Scientist: The target is a helix-turn-helix protein from Aquabacterium, or possibly one domain of it: MHSPDDQLARELNANPEFALFMLDLPIVVQRAFIPLTGRVTAALMLSWAIQVTDEPGVADAEGWFAKGNDEWHADIGLSRDELQTARDCLEQLGLLEVKREATEPGTSAFRRVNHYRVDLKRLSQLLLAHAEKLRQAKGMH

The starting minibinder is: MDLKLRILRKLLEIGESTGLVFVFRKDPIRYSGKPEEAEERLEKFASRLRKNGVSEEDTEEIIRLMRELIRQ

Folding the sequences together gives this model.
């Protein structure tokens, strides 16, 4: 009869790289994005897209960054279907622009990947409208 | 107190003060990257915390705890 602790110990001994993965860093999500978008997955994707845009050297001068579905999955853990739903939601709200482009101009074999840009002005407008709606609701007794 | 619990407790405290939610892709908390990339990933996480309004004091403390966990 094997206890769970015995099985864990055997796995750690047989797979040393498992011991090197002791902390999966969390994804930072703005709580306000959940009611703003109506979907936790969209809030997650939006929060990450903003952080990617702010990383030095990642987004171009106009705010566009390239990211494949596998990269999104690795970064925020969403499946292909979850990514599609979140992407559609954010596009519908005007918060995320998506286009499919080649990653390197002039390559002999086109490799196309989605490019994204967060509309920060639209986000600010929606956040202000949401905050005003909440303040008015609190003011009604 | 177990180091993972200290990290979770500190993140909950940060979340209450800042309005942030911390999402983990895996359970329990663990570092899933290459060891040689750990400091770069920690600095990127610290940058994300500061850009989202977390104080320097809280950012430094949570990074210290996470670094301690990685080095175990």
């Amino acid at each position: 009869m094997h206890s769970p602790d015995d099985q864990l110990a055997r796995e750690l001994n047989a797979n040393p790289e498992f011991a090197l993965f002791m902390l999966d860093l969390p994804i930072v999500v703005q709580r306000a994005f959940i009611p703003l978008t109506g979907r936790v997955t969209a809030a997650l994707m939006l929060s990450w897209a903003i952080q990617v845009t702010d990383e030095p050297g990642v987004a171009d001068a106009e705010g566009w960054f390239a990211k494949g579905n596998d990269e999104w999955h690795a970064d925020i853990g969403l499946s292909r279907d979850e990514l599609q739903t979140a992407r559609d939601c954010l596009e519908q709200l005007g918060l995320l622009e998506v286009k499919r482009e080649a990653t390197e101009p002039g390559t002999s074999a086109f490799r196309r990947v989605n490019h994204y840009r967060v509309d920060l002005k639209r986000l600010s407008q929606l956040l202000l409208a949401h905050a005003e709606k909440l303040r008015q609701a609190k003011g009604m007794h | 107190m177990d180091l993972k619990l200290r990290i979770l407790r500190k993140l909950l405290e940060i979340g209450e003060s800042t309005g942030l939610v911390f999402v983990f892709r895996k359970d329990p908390i663990r570092y899933s990257g290459k060891p040689e990339e750990a400091e770069e990933r920690l600095e990127k996480f610290a940058s994300r915390l500061r850009k989202n309004g977390v104080s320097e004091e809280d950012t430094e403390e949570i990074i210290r705890l996470m670094r301690e966990l990685i080095r175990q």

All structures and binding changes here are predicted by computer, and none is measured.

What happens with tyrosine in place of Val21, on the binder's strand?

Colleague: Val21 has no dependable contacts, because the starting design has no reliable placement on the target. The mutant is a poorer predicted binder. Its placement is just as uncertain, so contacts offer no explanation, and the starting design remains our template.

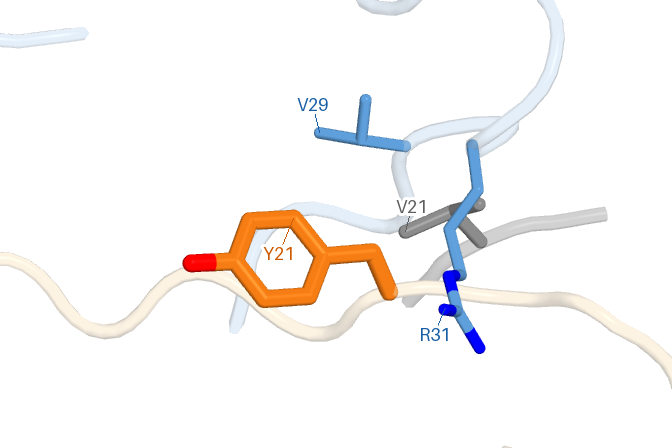
Tyrosine in place of binder Val21 near target Val29 and Arg31, with the old side chain gray, the new one orange and target residues blue. These views use one predicted model apiece and draw its polar contacts as dashes; the description keeps to bonds found in a majority of the models.

Scientist: How about lysine in place of Leu5, in the first helix, with glycine in place of Pro28, in a loop? Neither has a known partner.

Colleague: Predicted affinity is higher, and this becomes the template. The binder now has a credible position, with Lys5 forming a salt bridge to target Asp5 and Gly28 grazing target Asp24. The charge pair may help, or glycine may free the loop, but the two effects can't be separated.

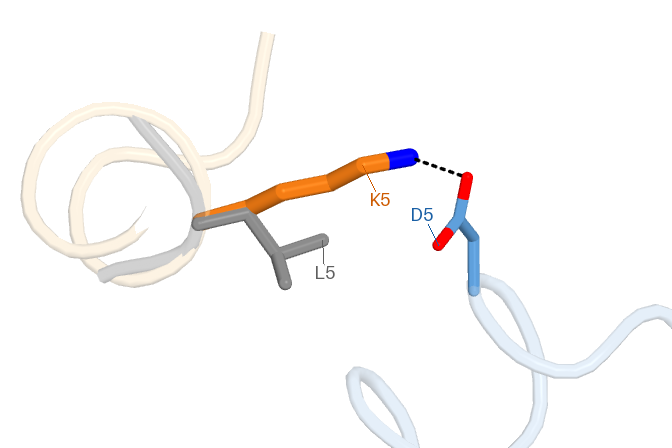
Lysine in place of binder Leu5 beside target Asp5, with the old binder laid onto the new pose.

Scientist: Phe45, in the binder's second helix, rests against target Leu25, Pro26 and Val28. What does valine in place of Phe45 do?

Colleague: It gives a far poorer predicted binder, with no trustworthy placement. Valine is hydrophobic too, but probably too short to cover that nonpolar patch.

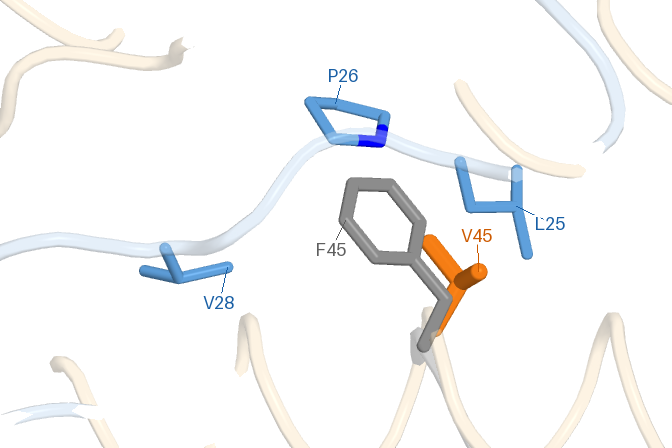
Valine in place of binder Phe45 near target Leu25, Pro26 and Val28, with the mutant laid onto the earlier design's pose.

Scientist: Take alanine in place of Val21 with leucine in place of Phe24. Val21 pairs its backbone with target Val29 and leans on target Arg31, while Phe24, in a loop, lies against target Pro26.

Colleague: Predicted affinity is much lower, and the binding position becomes uncertain. Both side chains shrink, so lost packing is plausible, and alanine also favors strands less than valine does. Either mutation could be responsible.

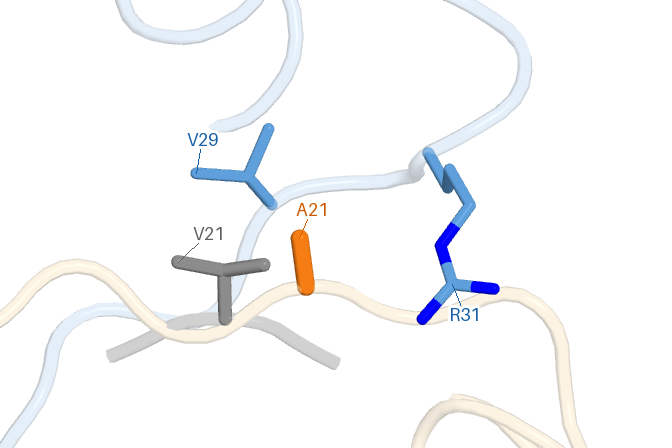
Alanine in place of binder Val21, with target Val29 and Arg31.

Scientist: And asparagine in place of Lys4? That first-helix lysine only brushes target Leu12 and Ala19.

Colleague: The mutant is a poorer predicted binder and has no settled position. Such light contacts explain little, though asparagine is shorter, uncharged and less suited to a helix.

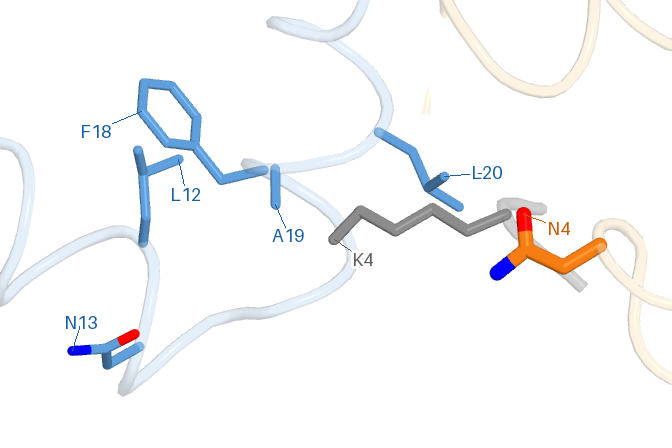
Asparagine in place of binder Lys4, with target Leu12, Asn13, Phe18, Ala19 and Leu20.

Scientist: What about arginine in place of Lys4, plus alanine in place of Val23? On the strand, Val23 makes a backbone hydrogen bond with target Ile27 and packs against target Val29 and Leu44.

Colleague: Predicted affinity is far lower, again without a reliable placement. Arginine keeps the charge, whereas alanine removes hydrophobic bulk from the paired strand. That makes me suspect Ala23, but it isn't tested alone.

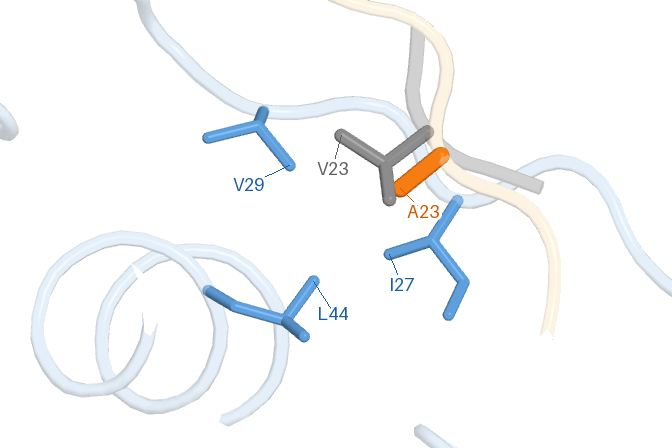
Alanine in place of binder Val23, with target Ile27, Val29 and Leu44.

Scientist: Leu42, in the second helix, makes only glancing contact with target Leu25. How does lysine in place of Leu42 fare?

Colleague: It is a much poorer predicted binder, and its position can't be trusted. That small contact hardly accounts for it. A charge may be unwelcome beside the nonpolar patch, or may disturb the binder's own helix packing.

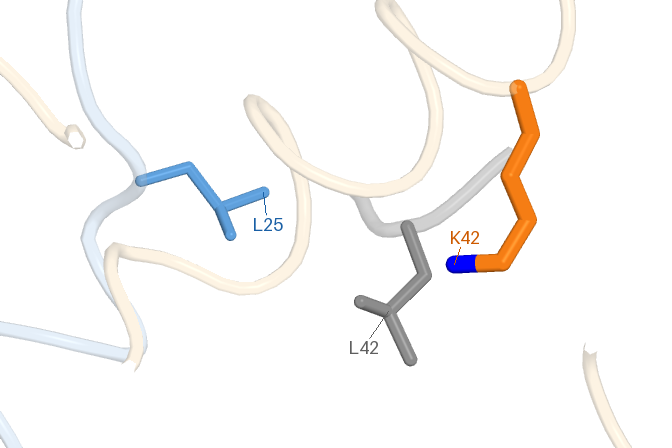
Lysine in place of binder Leu42 near target Leu25, with the mutant laid onto the earlier design's pose.

Scientist: Consider glutamine in place of Gly15, in the first helix, with threonine in place of Arg48, in the second. Gly15 grazes target Arg31. Arg48 lies against target Trp48 and Gln51 and forms a salt bridge with target Glu55.

Colleague: This is a better predicted binder, so both mutations enter the template. The binder shifts. Gln15 still only skims Arg31, while Thr48 gives up the salt bridge and packs against target Val28 and Gln51. Binder Met66 also reaches target Pro26. A shorter residue at 48 may allow a closer fit, though glutamine could also steady the first helix.

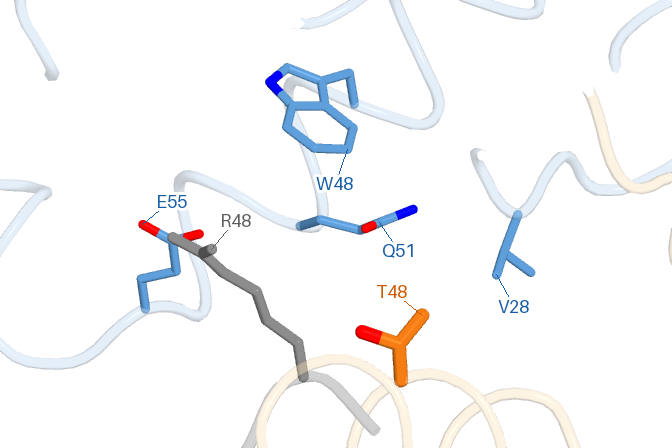
Threonine in place of binder Arg48, with target Val28, Trp48, Gln51 and Glu55.

Scientist: What about lysine in place of Ser17, a first-helix residue with no consistent target contact?

Colleague: Predicted affinity is higher, and Lys17 joins the template. It has no regular partner either, but salt bridges appear elsewhere, from binder Lys26 to target Glu82 and from binder Lys44 to target Glu55. The benefit seems indirect, perhaps through helix stability or overall charge.

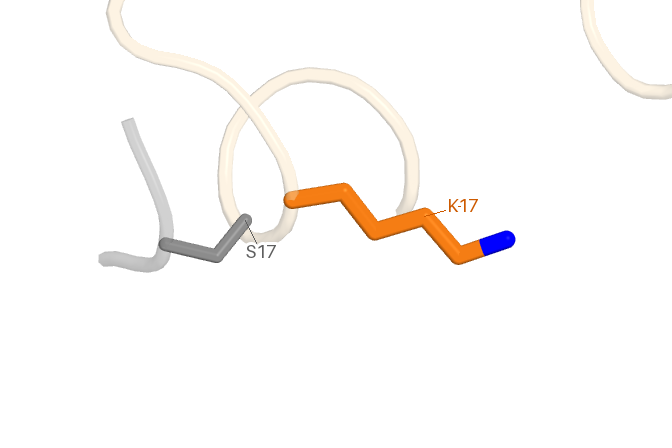
Lysine in place of binder Ser17, with no target residue close enough to draw.

Scientist: Suppose we have glutamine in place of Leu11 and tyrosine in place of Phe24. Leu11, in the first helix, just reaches target Pro26, and Phe24 packs against target Leu20 and Pro26.

Colleague: That makes a far poorer predicted binder. The pose moves, Gln11 has no lasting contact, and Tyr24 keeps Pro26 but loses Leu20. Binder Phe22 also leaves target Val28, and binder Arg25 stops packing against target Asp75. Both mutations add polarity around a hydrophobic patch, so either could be the cause.

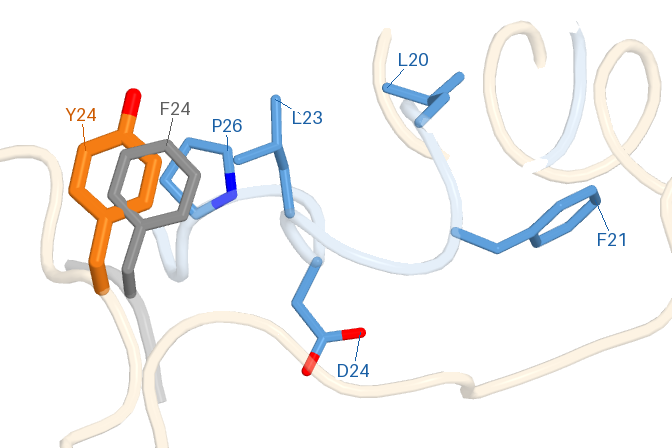
Tyrosine in place of binder Phe24, with target Leu20, Phe21, Leu23, Asp24 and Pro26.

Scientist: Thr48 sits against target Val28 and Gln51. What if we go back, with arginine in place of Thr48?

Colleague: Predicted affinity is lower. Arginine packs against target Trp48 and hydrogen-bonds to Gln51, but loses Val28 as the binder shifts. Binder Ile29 gains target Ala74, while binder Phe24 loses target Leu20 and the Lys44 bridge to target Glu55 breaks. This suggests that threonine contributed to the earlier gain.

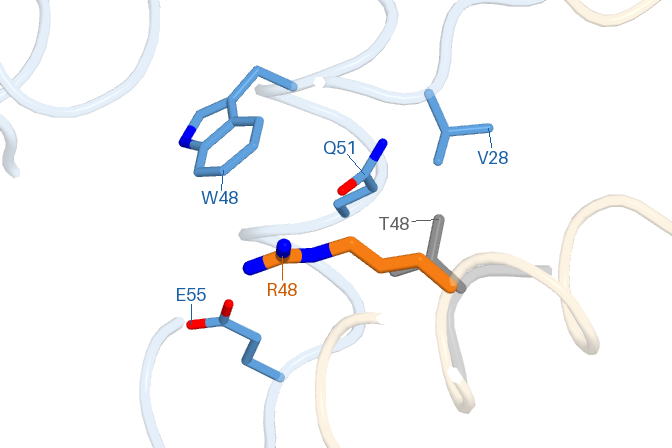
Arginine in place of binder Thr48, with target Val28, Trp48, Gln51 and Glu55.

Scientist: And isoleucine in place of Thr48, branched like threonine and facing the same pair?

Colleague: It is a much poorer predicted binder, although it still touches Val28 and Gln51. Binder Arg41 gains a salt bridge to target Asp24, and binder Lys26 loses its bridge to target Glu82. The local contacts don't explain the drop, but the site may prefer something smaller and partly polar.

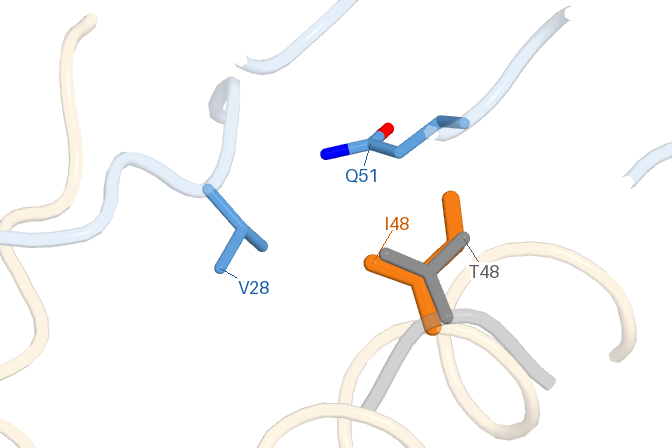
Isoleucine in place of binder Thr48, with target Val28 and Gln51.

Scientist: Leu12, in the binder's first helix, has no persistent contact with the target. What does glutamate in place of Leu12 do?

Colleague: The mutant is a better predicted binder and becomes the template. Glu12 also stays off the target. Elsewhere, binder Lys5 packs against target Glu17, Phe22 gains a backbone hydrogen bond to target Asn13, and Phe24 reaches target Leu25, while Arg25 packs less against target Asp24. Glutamate may suit an exposed helix position better, but the effect looks indirect.

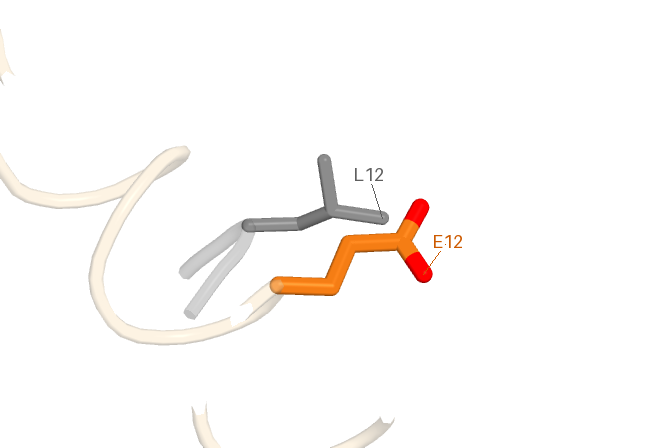
Glutamate in place of binder Leu12, with no target residue near enough to show.

Scientist: What about tyrosine in place of Arg25? This loop arginine forms a salt bridge with target Asp24, hydrogen-bonds to the backbone of target Leu25 and Asp75, and packs against target Ile27, Asp75 and Ile76.

Colleague: Predicted affinity is far lower. Tyrosine instead touches target Gly77 and hydrogen-bonds to target Glu82, and the binder moves. Binder Ile7 and Arg41 gain target Phe21 and Asp24 respectively, but binder Lys4 and Leu8 lose target Leu20, and Leu8 also loses Pro16. A rigid, neutral ring probably suits this acidic, carbonyl-lined site badly.

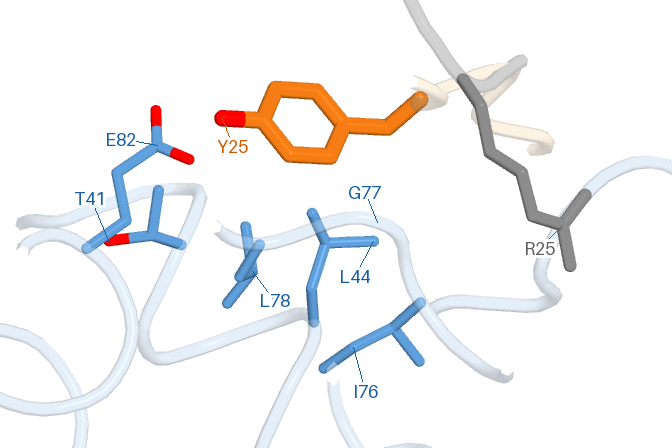
Tyrosine in place of binder Arg25 near target Thr41, Leu44, Ile76, Gly77, Leu78 and Glu82, with the old binder laid onto the new pose.

Scientist: Then how about lysine in place of Arg25, at that same site, with asparagine in place of Lys5, which rests against target Glu17?

Colleague: Predicted affinity is about the same, and the template stays. Asn5 only brushes Glu17. Lys25 packs against target Asp24, Ile76 and Gly77 and hydrogen-bonds to the backbone of target Ala74. A flexible positive side chain may be enough, even without the salt bridge, though the two mutations could offset each other.

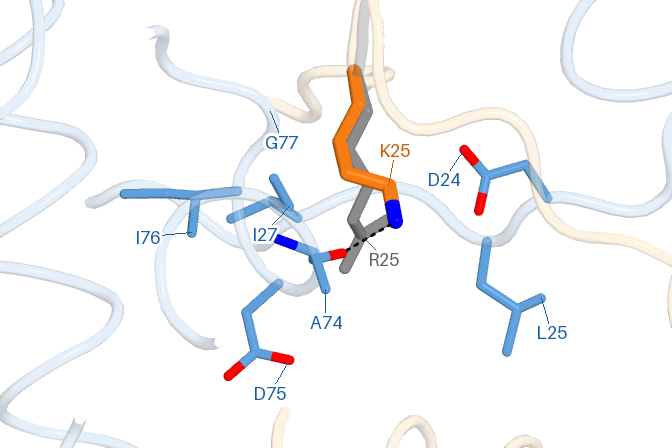
Lysine in place of binder Arg25, with target Asp24, Leu25, Ile27, Ala74, Asp75, Ile76 and Gly77.

Scientist: Take methionine in place of Leu11 with serine in place of Thr48. Leu11 lightly touches target Pro26, and Thr48 packs against target Val28 and Gln51.

Colleague: This is a poorer predicted binder. Met11 packs against Pro26, and Ser48 keeps Val28 and hydrogen-bonds to Gln51, so the contacts show no obvious fault. Threonine's methyl group may be missed, or methionine may fit the binder's core less well.

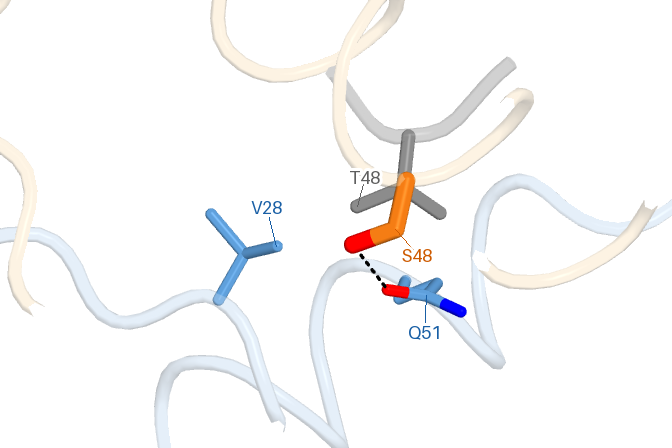
Serine in place of binder Thr48, with target Val28 and Gln51.

Scientist: Gly19, in the loop before the strand, makes a backbone hydrogen bond with target Arg31. What about aspartate in place of Gly19?

Colleague: Predicted affinity is essentially unchanged, so the template keeps glycine. The bond persists, presumably because it needs no particular side chain. Binder Gln15 adds a backbone hydrogen bond to Arg31, with no evident benefit.

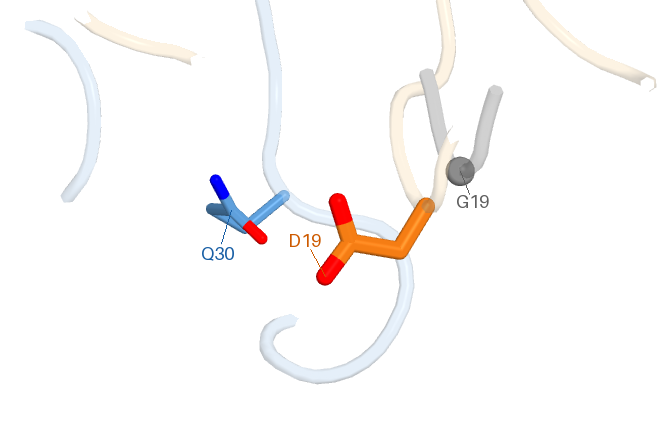
Aspartate in place of binder Gly19, with target Gln30.

Scientist: And tyrosine in place of Phe45, the ring covering target Leu25, Pro26 and Val28?

Colleague: It is a far poorer predicted binder. The pose changes, and Tyr45 touches target Met22 and Pro26, leaving Leu25 and Val28. Binder Tyr31 and Leu69 gain target Leu20 and Ala19 respectively, but Lys4 and Ile7 lose target Leu20, and Lys5 loses target Glu17. Together with the valine result, this suggests the patch needs a large side chain without a polar tip.

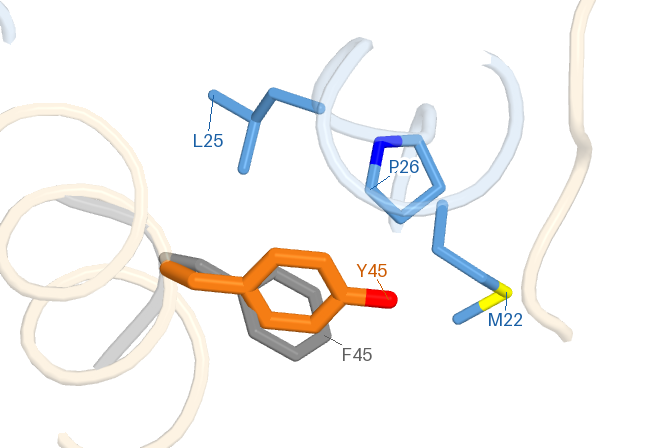
Tyrosine in place of binder Phe45 near target Met22, Leu25 and Pro26, with the old binder laid onto the new pose.

Scientist: Which design comes out best overall?

Colleague: The template carrying Lys5, Glu12, Gln15, Lys17, Gly28 and Thr48. It is a far better predicted binder than the start, with a confidently modelled interface: MDLKKRILRKLEEIQEKTGLVFVFRKDGIRYSGKPEEAEERLEKFASTLRKNGVSEEDTEEIIRLMRELIRQ

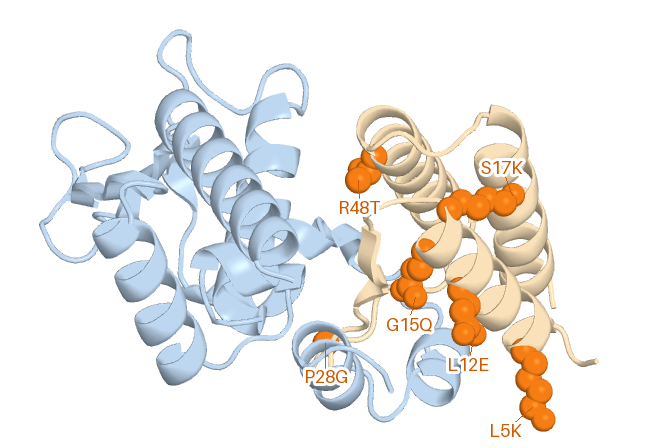
The whole final complex, with the target pale blue, the binder pale orange and side chains that differ from the start as orange spheres.

Scientist: So what does this target want from a binder?

Colleague: The predictions favor a binder strand that pairs with the target's, with Val21 bonding to target Val29 and Val23 to target Ile27. They also favor hydrophobic cover for the target's surface from Leu20 to Val28, supplied by binder Phe45, Phe24 and Leu42, with Lys4, Ile7 and Leu8 against target Leu20. The evidence for Phe45 is direct, while that for Val21, Val23 and Phe24 comes mainly from paired mutations.

Binder position 25 appears to need a long positive side chain near target Asp24 and Asp75. At position 48, small, partly polar threonine does best against target Val28 and Gln51. Binder Lys26 and Lys44 add salt bridges to target Glu82 and Glu55, and Glu12 and Lys17 seem to help from outside the interface.

The predictions argue against shrinking Phe45 or giving it a hydroxyl, and against lysine at 42, asparagine at 4, tyrosine at 25, and arginine or isoleucine at 48.